Nanobody designs against the Lck SH2 domain

Target, the SH2 domain of human tyrosine-protein kinase Lck: WFFKNLSRKDAERQLLAPGNTHGSFLIRESESTAGSFSLSVRDFDQNQGEVVKHYKIRNLDNGGFYISPRITFPGLHELVRHYTNASDGLCTRLSRPC

Starting nanobody, numbered sequentially along the chain: EVQLVESGGGLVQPGGSLTLSCAASGSSASMKYAAWYRQAPGKKRELVAGIDRNGETKYMDSVKGRFTISRDNAKNSVYLQMNSLRAEDTAVYYCAALIEENGDIEFYWGQGTLVTVSS

Computed backbone of the complex, before any changes:
Amino acid sequence: WFFKNLSRKDAERQLLAPGNTHGSFLIRESESTAGSFSLSVRDFDQNQGEVVKHYKIRNLDNGGFYISPRITFPGLHELVRHYTNASDGLCTRLSRPC
Amino acid sequence: EVQLVESGGGLVQPGGSLTLSCAASGSSASMKYAAWYRQAPGKKRELVAGIDRNGETKYMDSVKGRFTISRDNAKNSVYLQMNSLRAEDTAVYYCAALIEENGDIEFYWGQGTLVTVSS
Repeated sequence: WFFKNLSRKDAERQLLAPGNTHGSFLIRESESTAGSFSLSVRDFDQNQGEVVKHYKIRNLDNGGFYISPRITFPGLHELVRHYTNASDGLCTRLSRPC
Repeated sequence: EVQLVESGGGLVQPGGSLTLSCAASGSSASMKYAAWYRQAPGKKRELVAGIDRNGETKYMDSVKGRFTISRDNAKNSVYLQMNSLRAEDTAVYYCAALIEENGDIEFYWGQGTLVTVSS
């Protein structure tokens, strides 16, 4: 599910391609903040139909990650596992890696 | 650019009340999750209260029954009503929110507002 050199626009293109569905996701390097990551997730909006949402993953000083600081993770695998089990504030639960 | 602007902090006597307010700037911003955190001197920042997009709330045990978090979606704002304040509630209070704008969702912190509960 990790894409080192994938742009925001290319992530949307891949997630919206046939073979993906609601909850399809990937993690990519952030274009705007060096050394940080983004979680891109396919979802459905009643007004816009199929959409992709982009969550910035924040870095902790001690090497961890979070989207919302009420729960932090030591690594990206732990982050993905958590949000696969529950949406916990995301637009949808993660289901399938792109 | 989204910014969180806090207000309402100050000095209050034990047993008193304060209302903290936080507004998100940005014409298209949508708060998906909002919360108040606090940090007392020498302690780690801790979650005080949170409210999700459905209006569901969660509170730390020591503030249940005394504090109420609420939101006003029309004003893109979140509030913390603090009643029956105690000296242990003294801290810098931070507004925090997960905000969506144009398909980009990012967590933001406010700069903090000091609440002092002292005789």

All structures and binding effects described here are computed, not measured.

Design 1. The binder carrying R53Y + L98V is predicted to underperform the starting nanobody, which remains the current lead. Originally, binder Leu98 in CDR3 rests against target Ile67, and binder Arg53 in CDR2 grazes target Leu90 and Cys91. Valine may be too short to replace leucine, but the mutant cannot be placed reliably.

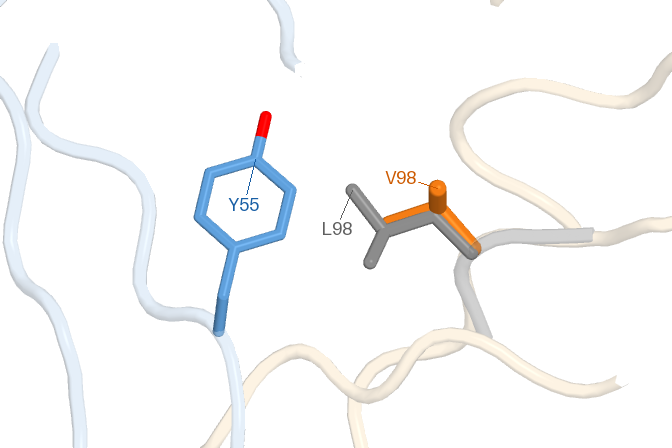
L98V near target Tyr55, with the old binder overlaid on the new pose (old side chain gray, new orange, target blue). The close-ups each come from a single predicted structure, whose polar contacts are dashed; a bond that most other predictions lack is treated as absent in the text.

Design 2. With D104L + I105H introduced, predicted affinity holds about steady, and neither is kept. In CDR3, Leu104 trades a salt bridge to target Arg8 for packing against target His54. Binder His105 preserves isoleucine's packing on target Lys53 and Tyr55 and its backbone hydrogen bonds to His54 and Lys56, adding another bond to His54. Binder Glu100 loses target Lys53, so gains and losses may cancel.

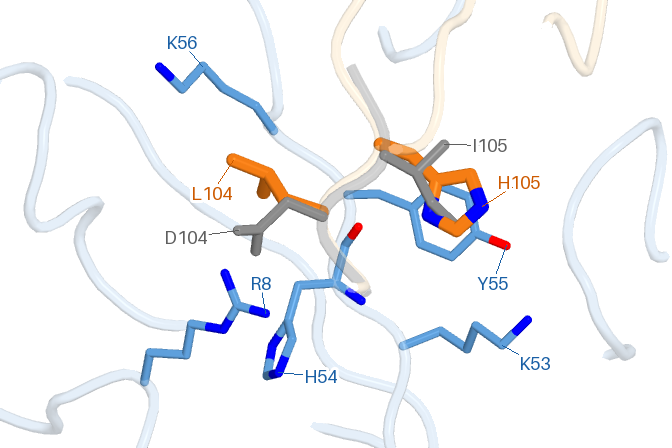
D104L + I105H with target Arg8 and Lys53 through Lys56.

Design 3. R53Y + G103E, predicted call: no real difference, and the current lead stays. Binder Gly103 pairs with target His54 through its backbone, which glutamate could also do, though the new pose is too uncertain to confirm this.

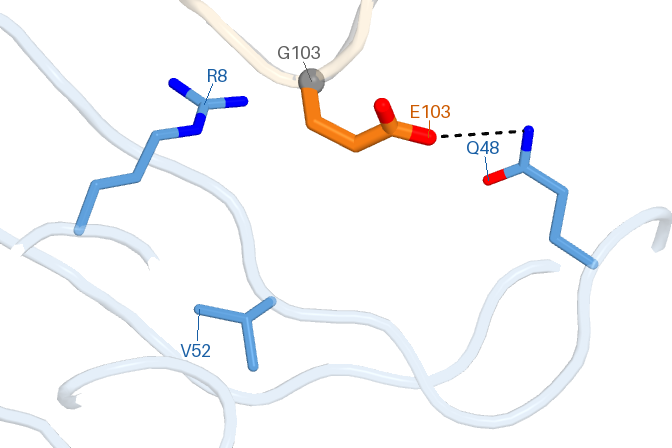
G103E with target Arg8, Gln48 and Val52.

Design 4. With Y33A + E106N, modelled binding goes down. The pair removes the CDR1 ring lying against target Arg70 and the CDR3 charge bridging target Lys56 and Arg58. Either loss could matter, and no dependable pose emerges.

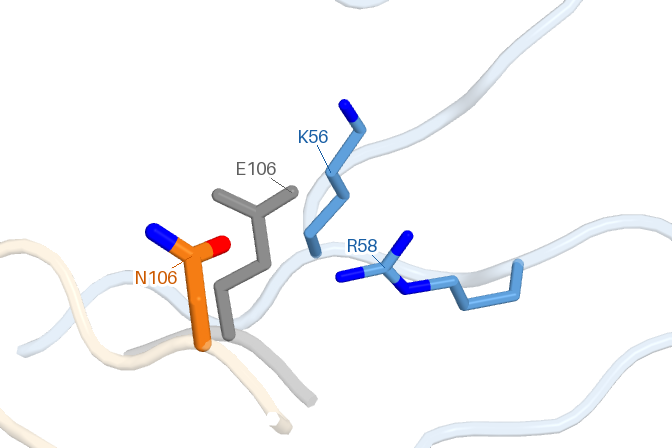
E106N with target Lys56 and Arg58.

Design 5. Should the binder carry L98Y + I105S, its affinity is expected to fall. The pose is unresolved, but tyrosine may crowd target Ile67, while serine offers little to pack against target Lys53 and Tyr55.

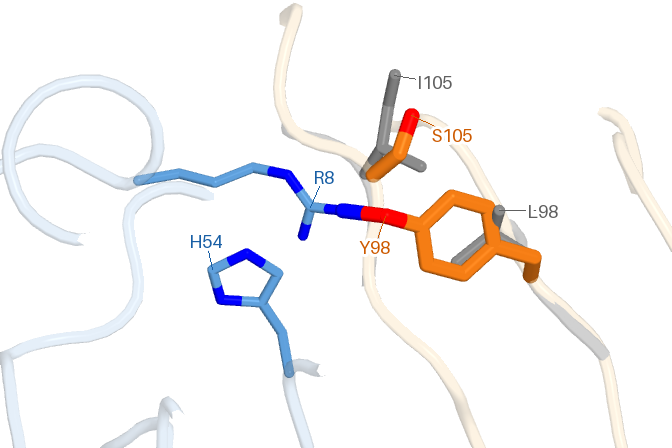
L98Y + I105S with target Arg8 and His54, the old binder overlaid on the new pose.

Design 6. Introducing R53L + G103M + D104Y keeps predicted affinity about level, and none is retained. Binder Met103 keeps the backbone bond to target His54 and adds packing on Val51 and Lys53. Binder Tyr104 leaves target Arg8 for His54 and Lys56, while binder Leu53 just brushes target Gly89. The added packing may offset the lost salt bridge.

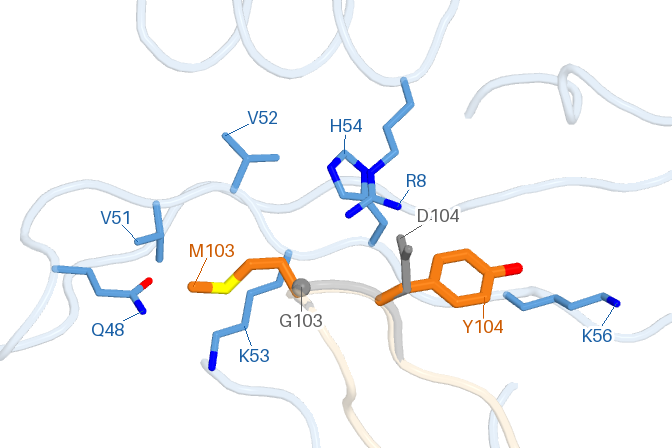
G103M + D104Y with target Arg8, Val51, Lys53, His54 and Lys56.

Design 7. The binder carrying Y33W + G103S + F107G is predicted to underperform the current lead and has no reliable pose. Glycine removes the CDR3 ring covering target Ser68 and Pro69, a plausible cost that cannot be separated from the other mutations.

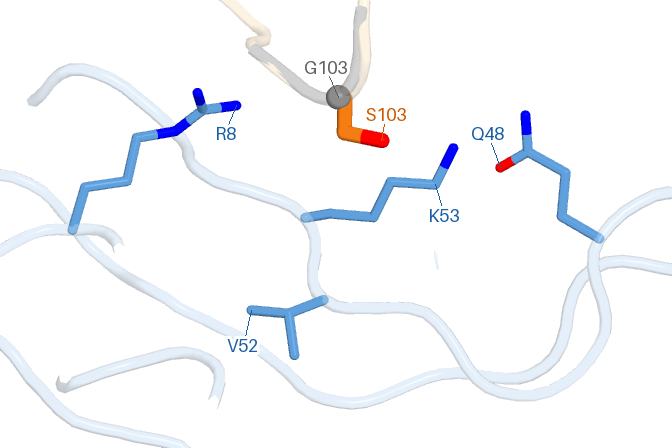
G103S with target Arg8, Gln48, Val52 and Lys53.

Design 8. With A34G + E100N + N102R introduced, computed affinity falls and the pose becomes uncertain. Neutral asparagine cannot reproduce binder Glu100's salt bridge to target Lys53, which may contribute. Beforehand, binder Ala34 has no stable contact and binder Asn102 makes a backbone hydrogen bond to target Arg8.

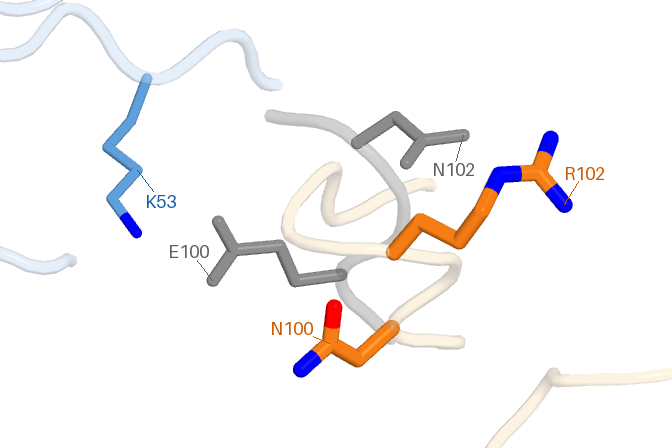
E100N + N102R with target Lys53.

Design 9. L98S + E100R + D104Q, predicted call: worse. CDR3 loses its leucine against target Ile67 and the acids paired with target Lys53 and Arg8. Binder Arg100 might also repel that lysine, but there is no trustworthy pose to check.

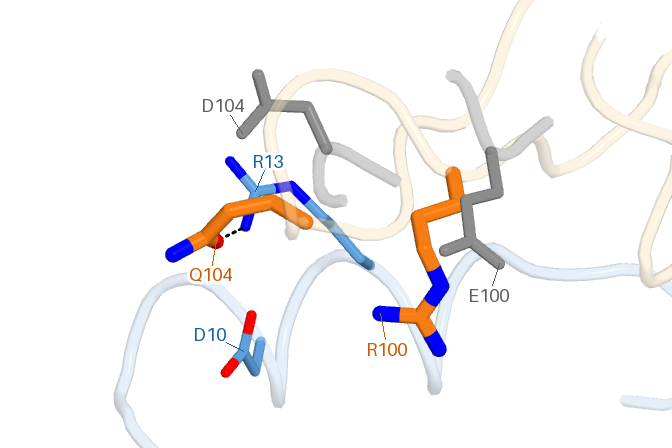
E100R + D104Q with target Asp10 and Arg13, the old binder overlaid on the new pose.

Design 10. With Y33D + R53I + E100N, modelled binding goes down and no clear pose forms. Losing both the aromatic contact with target Arg70 and the salt bridge to target Lys53 is a possible reason.

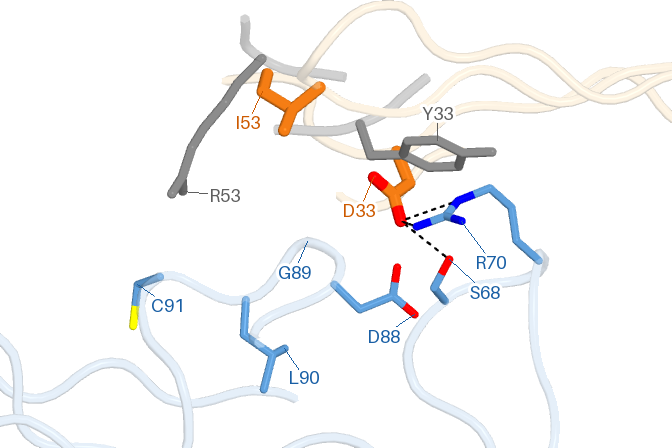
Y33D + R53I with target Ser68, Arg70 and Asp88 through Cys91.

Design 11. Should the binder carry E100D, its affinity is expected to hold steady, leaving the current lead in place. The shorter acid still bridges target Lys53 but stops packing against it, suggesting that charge matters more than length. Binder Tyr33 and Tyr37 lose their contacts with target Arg70 at no evident cost.

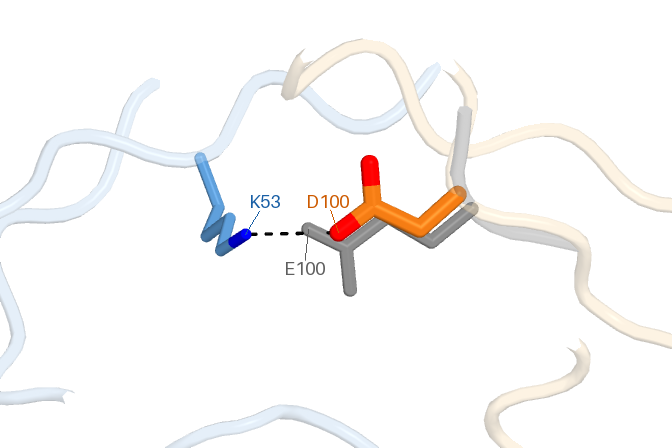
E100D with target Lys53.

Design 12. Introducing F107D lowers predicted affinity and leaves the pose undetermined. Binder Phe107 makes a backbone hydrogen bond to target Arg58 and lays its ring on target Ser68 and Pro69. Aromatic rings pack well against proline, and a small, charged aspartate is probably a poor substitute.

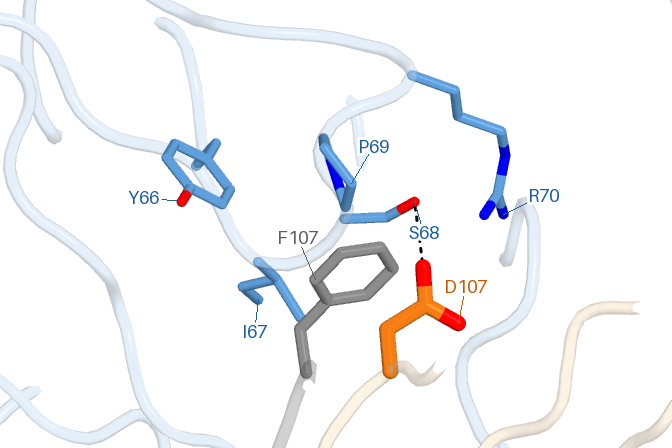
F107D with target Tyr66 through Arg70.

Design 13. The binder carrying K32V is predicted to outperform the current lead by a wide margin, and replaces it. In CDR1, Lys32 has no stable contact, whereas Val32 packs against target Cys91. Binder Tyr33 also gains target Gly89, and framework Leu47 meets target Arg70, although binder Arg53 nears the like-charged target Lys53. A compact nonpolar residue probably seats CDR1 against the target loop better than a long cation does.

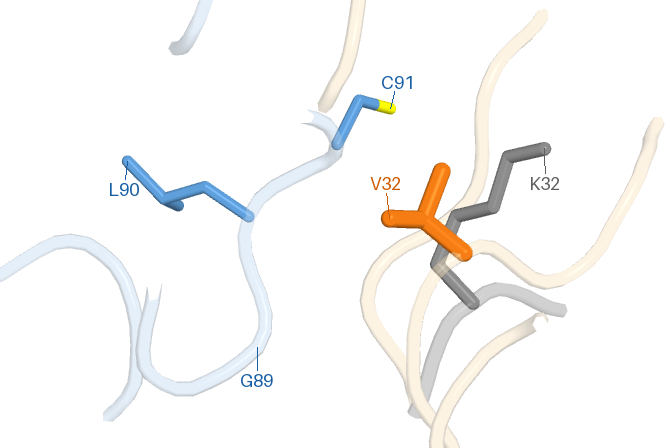
K32V with target Gly89, Leu90 and Cys91.

Design 14. With Y33W + E106Y + F107S introduced, computed affinity falls sharply, with no credible pose. The binder gives up its salt bridges to target Lys56 and Arg58 and its ring on target Pro69. Tryptophan may also fit poorly beside target Arg70 and Gly89, but the effects cannot be separated.

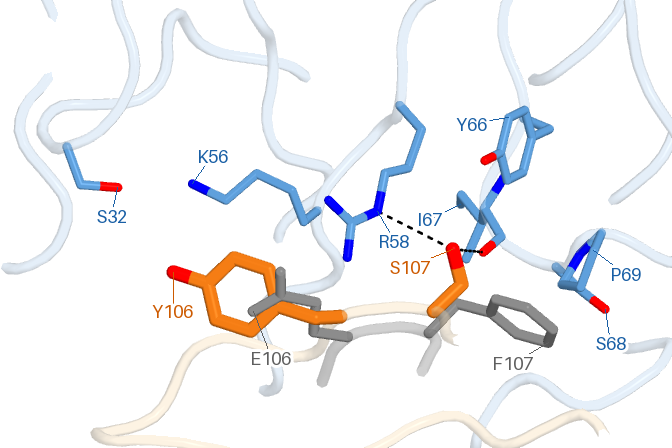
E106Y + F107S with target Lys56, Arg58 and Tyr66 through Pro69.

Design 15. R53I + E56R, predicted call: far worse. Neither new CDR2 residue holds a contact. Binder positions 53 and 32 both lose target Cys91, and binder Tyr33 loses target Gly89. Release of this target loop may explain the drop, though the contacts do not show which mutation causes it.

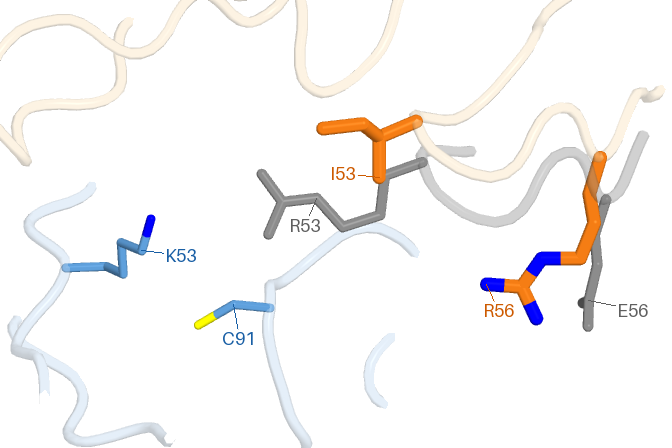
R53I + E56R with target Lys53 and Cys91.

Design 16. With D104Y, modelled binding goes down steeply. As in design 6, tyrosine exchanges the salt bridge to target Arg8 for packing on target His54 and Lys56. Here binder Val32, Tyr33 and Leu47 also lose the contacts gained in design 13. Designs 2 and 6 may tolerate replacing the aspartate because they lack those contacts to begin with, or because their other mutations compensate.

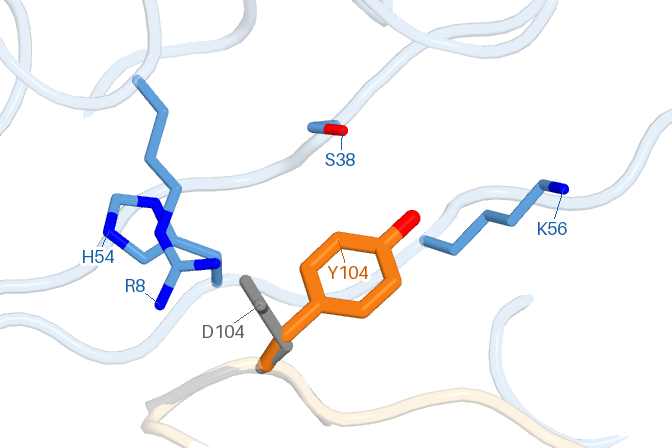
D104Y with target Arg8, Ser38, His54 and Lys56.

Design 17. Should the binder carry E56N + K58T + E100D, its affinity is expected to rise, and all three join K32V in the current lead. Binder Asp100 keeps both packing and salt bridge with target Lys53, while binder positions 56 and 58 have no stable contact before or after. Binder Arg53 no longer sits near target Lys53, which may ease repulsion, but no single mutation can be credited.

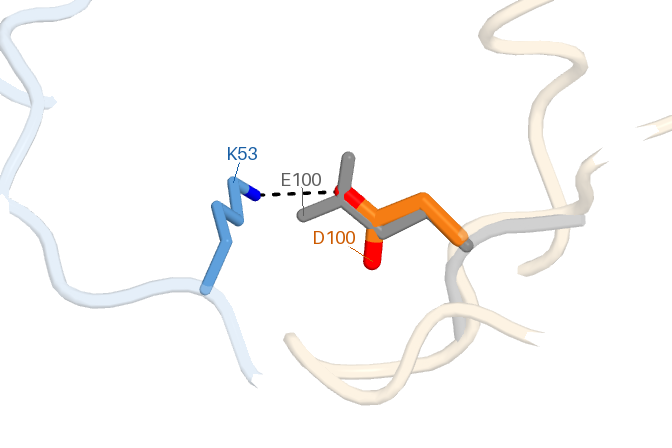
E100D with target Lys53.

Design 18. Introducing R53I + N102R raises predicted affinity slightly, and both are carried forward. Binder Ile53 only skims target Leu90 and Cys91, and binder Tyr33 gains packing on target Arg70. Binder Arg102 keeps the backbone bond to target Arg8, which needs no particular side chain. Both mutations appear earlier in losing designs, so their effects may depend on the accompanying changes.

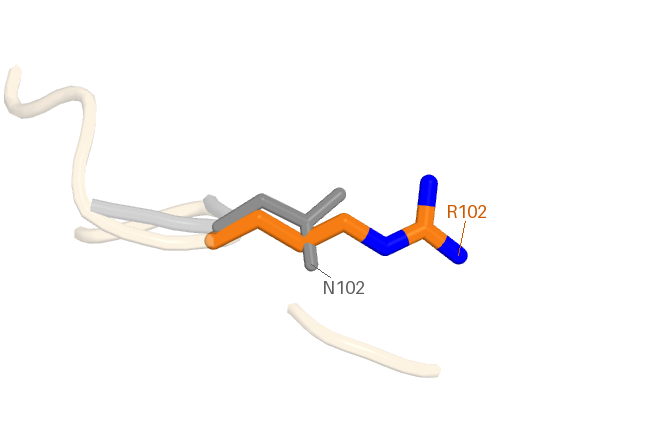
N102R, with no target residue near enough to draw.

Design 19. The binder carrying A29I + V32I + N56R is predicted to roughly match the current lead, which stays. Binder Ile32 packs on target Leu90 and Cys91 just as valine does, binder Ile29 makes no stable contact, and binder Arg56 grazes target Ser87. Binder Leu98 gains target Tyr55 while binder Arg102 loses its bond to target Arg8, perhaps an even trade.

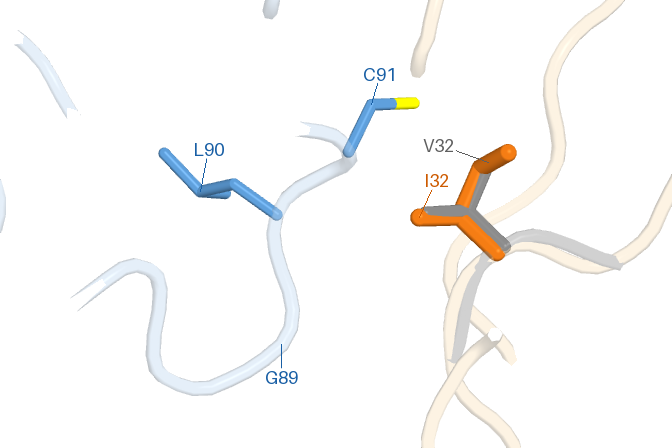
V32I with target Gly89, Leu90 and Cys91.

The best overall is design 18, carrying K32V + R53I + E56N + K58T + E100D + N102R. It is predicted to bind far better than the starting nanobody, with moderate confidence in the modelled interface.

Final sequence: EVQLVESGGGLVQPGGSLTLSCAASGSSASMVYAAWYRQAPGKKRELVAGIDINGNTTYMDSVKGRFTISRDNAKNSVYLQMNSLRAEDTAVYYCAALIDERGDIEFYWGQGTLVTVSS

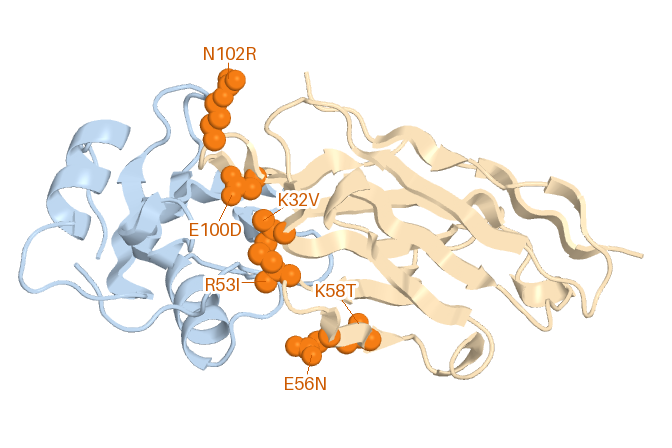
The final complex, with the target pale blue, the binder pale orange and side chains that differ from the start as orange spheres.

The predictions favor a CDR3 that pairs its backbone with target His54 and Lys56 through binder positions 103 and 105, and meets the surrounding positive charges with acids. That means Asp or Glu at binder position 100 for target Lys53, binder Asp104 for target Arg8, and binder Glu106 for target Lys56 and Arg58. Binder Leu98, Ile105, Phe107 and Trp109 supply packing across target Tyr55, Ile67 and Pro69, while binder Tyr33 and Leu47 engage target Arg70. The clearest predicted gain comes from valine at binder position 32, against target Leu90 and Cys91, where isoleucine also appears to fit.

The predictions disfavor lysine at binder position 32, aspartate at 107, and tyrosine at 104 once Val32 is present. Combinations that remove the acid at binder position 100 or 106, or replace binder Tyr33 or Leu98, also fare worse, though none of those changes is tested alone.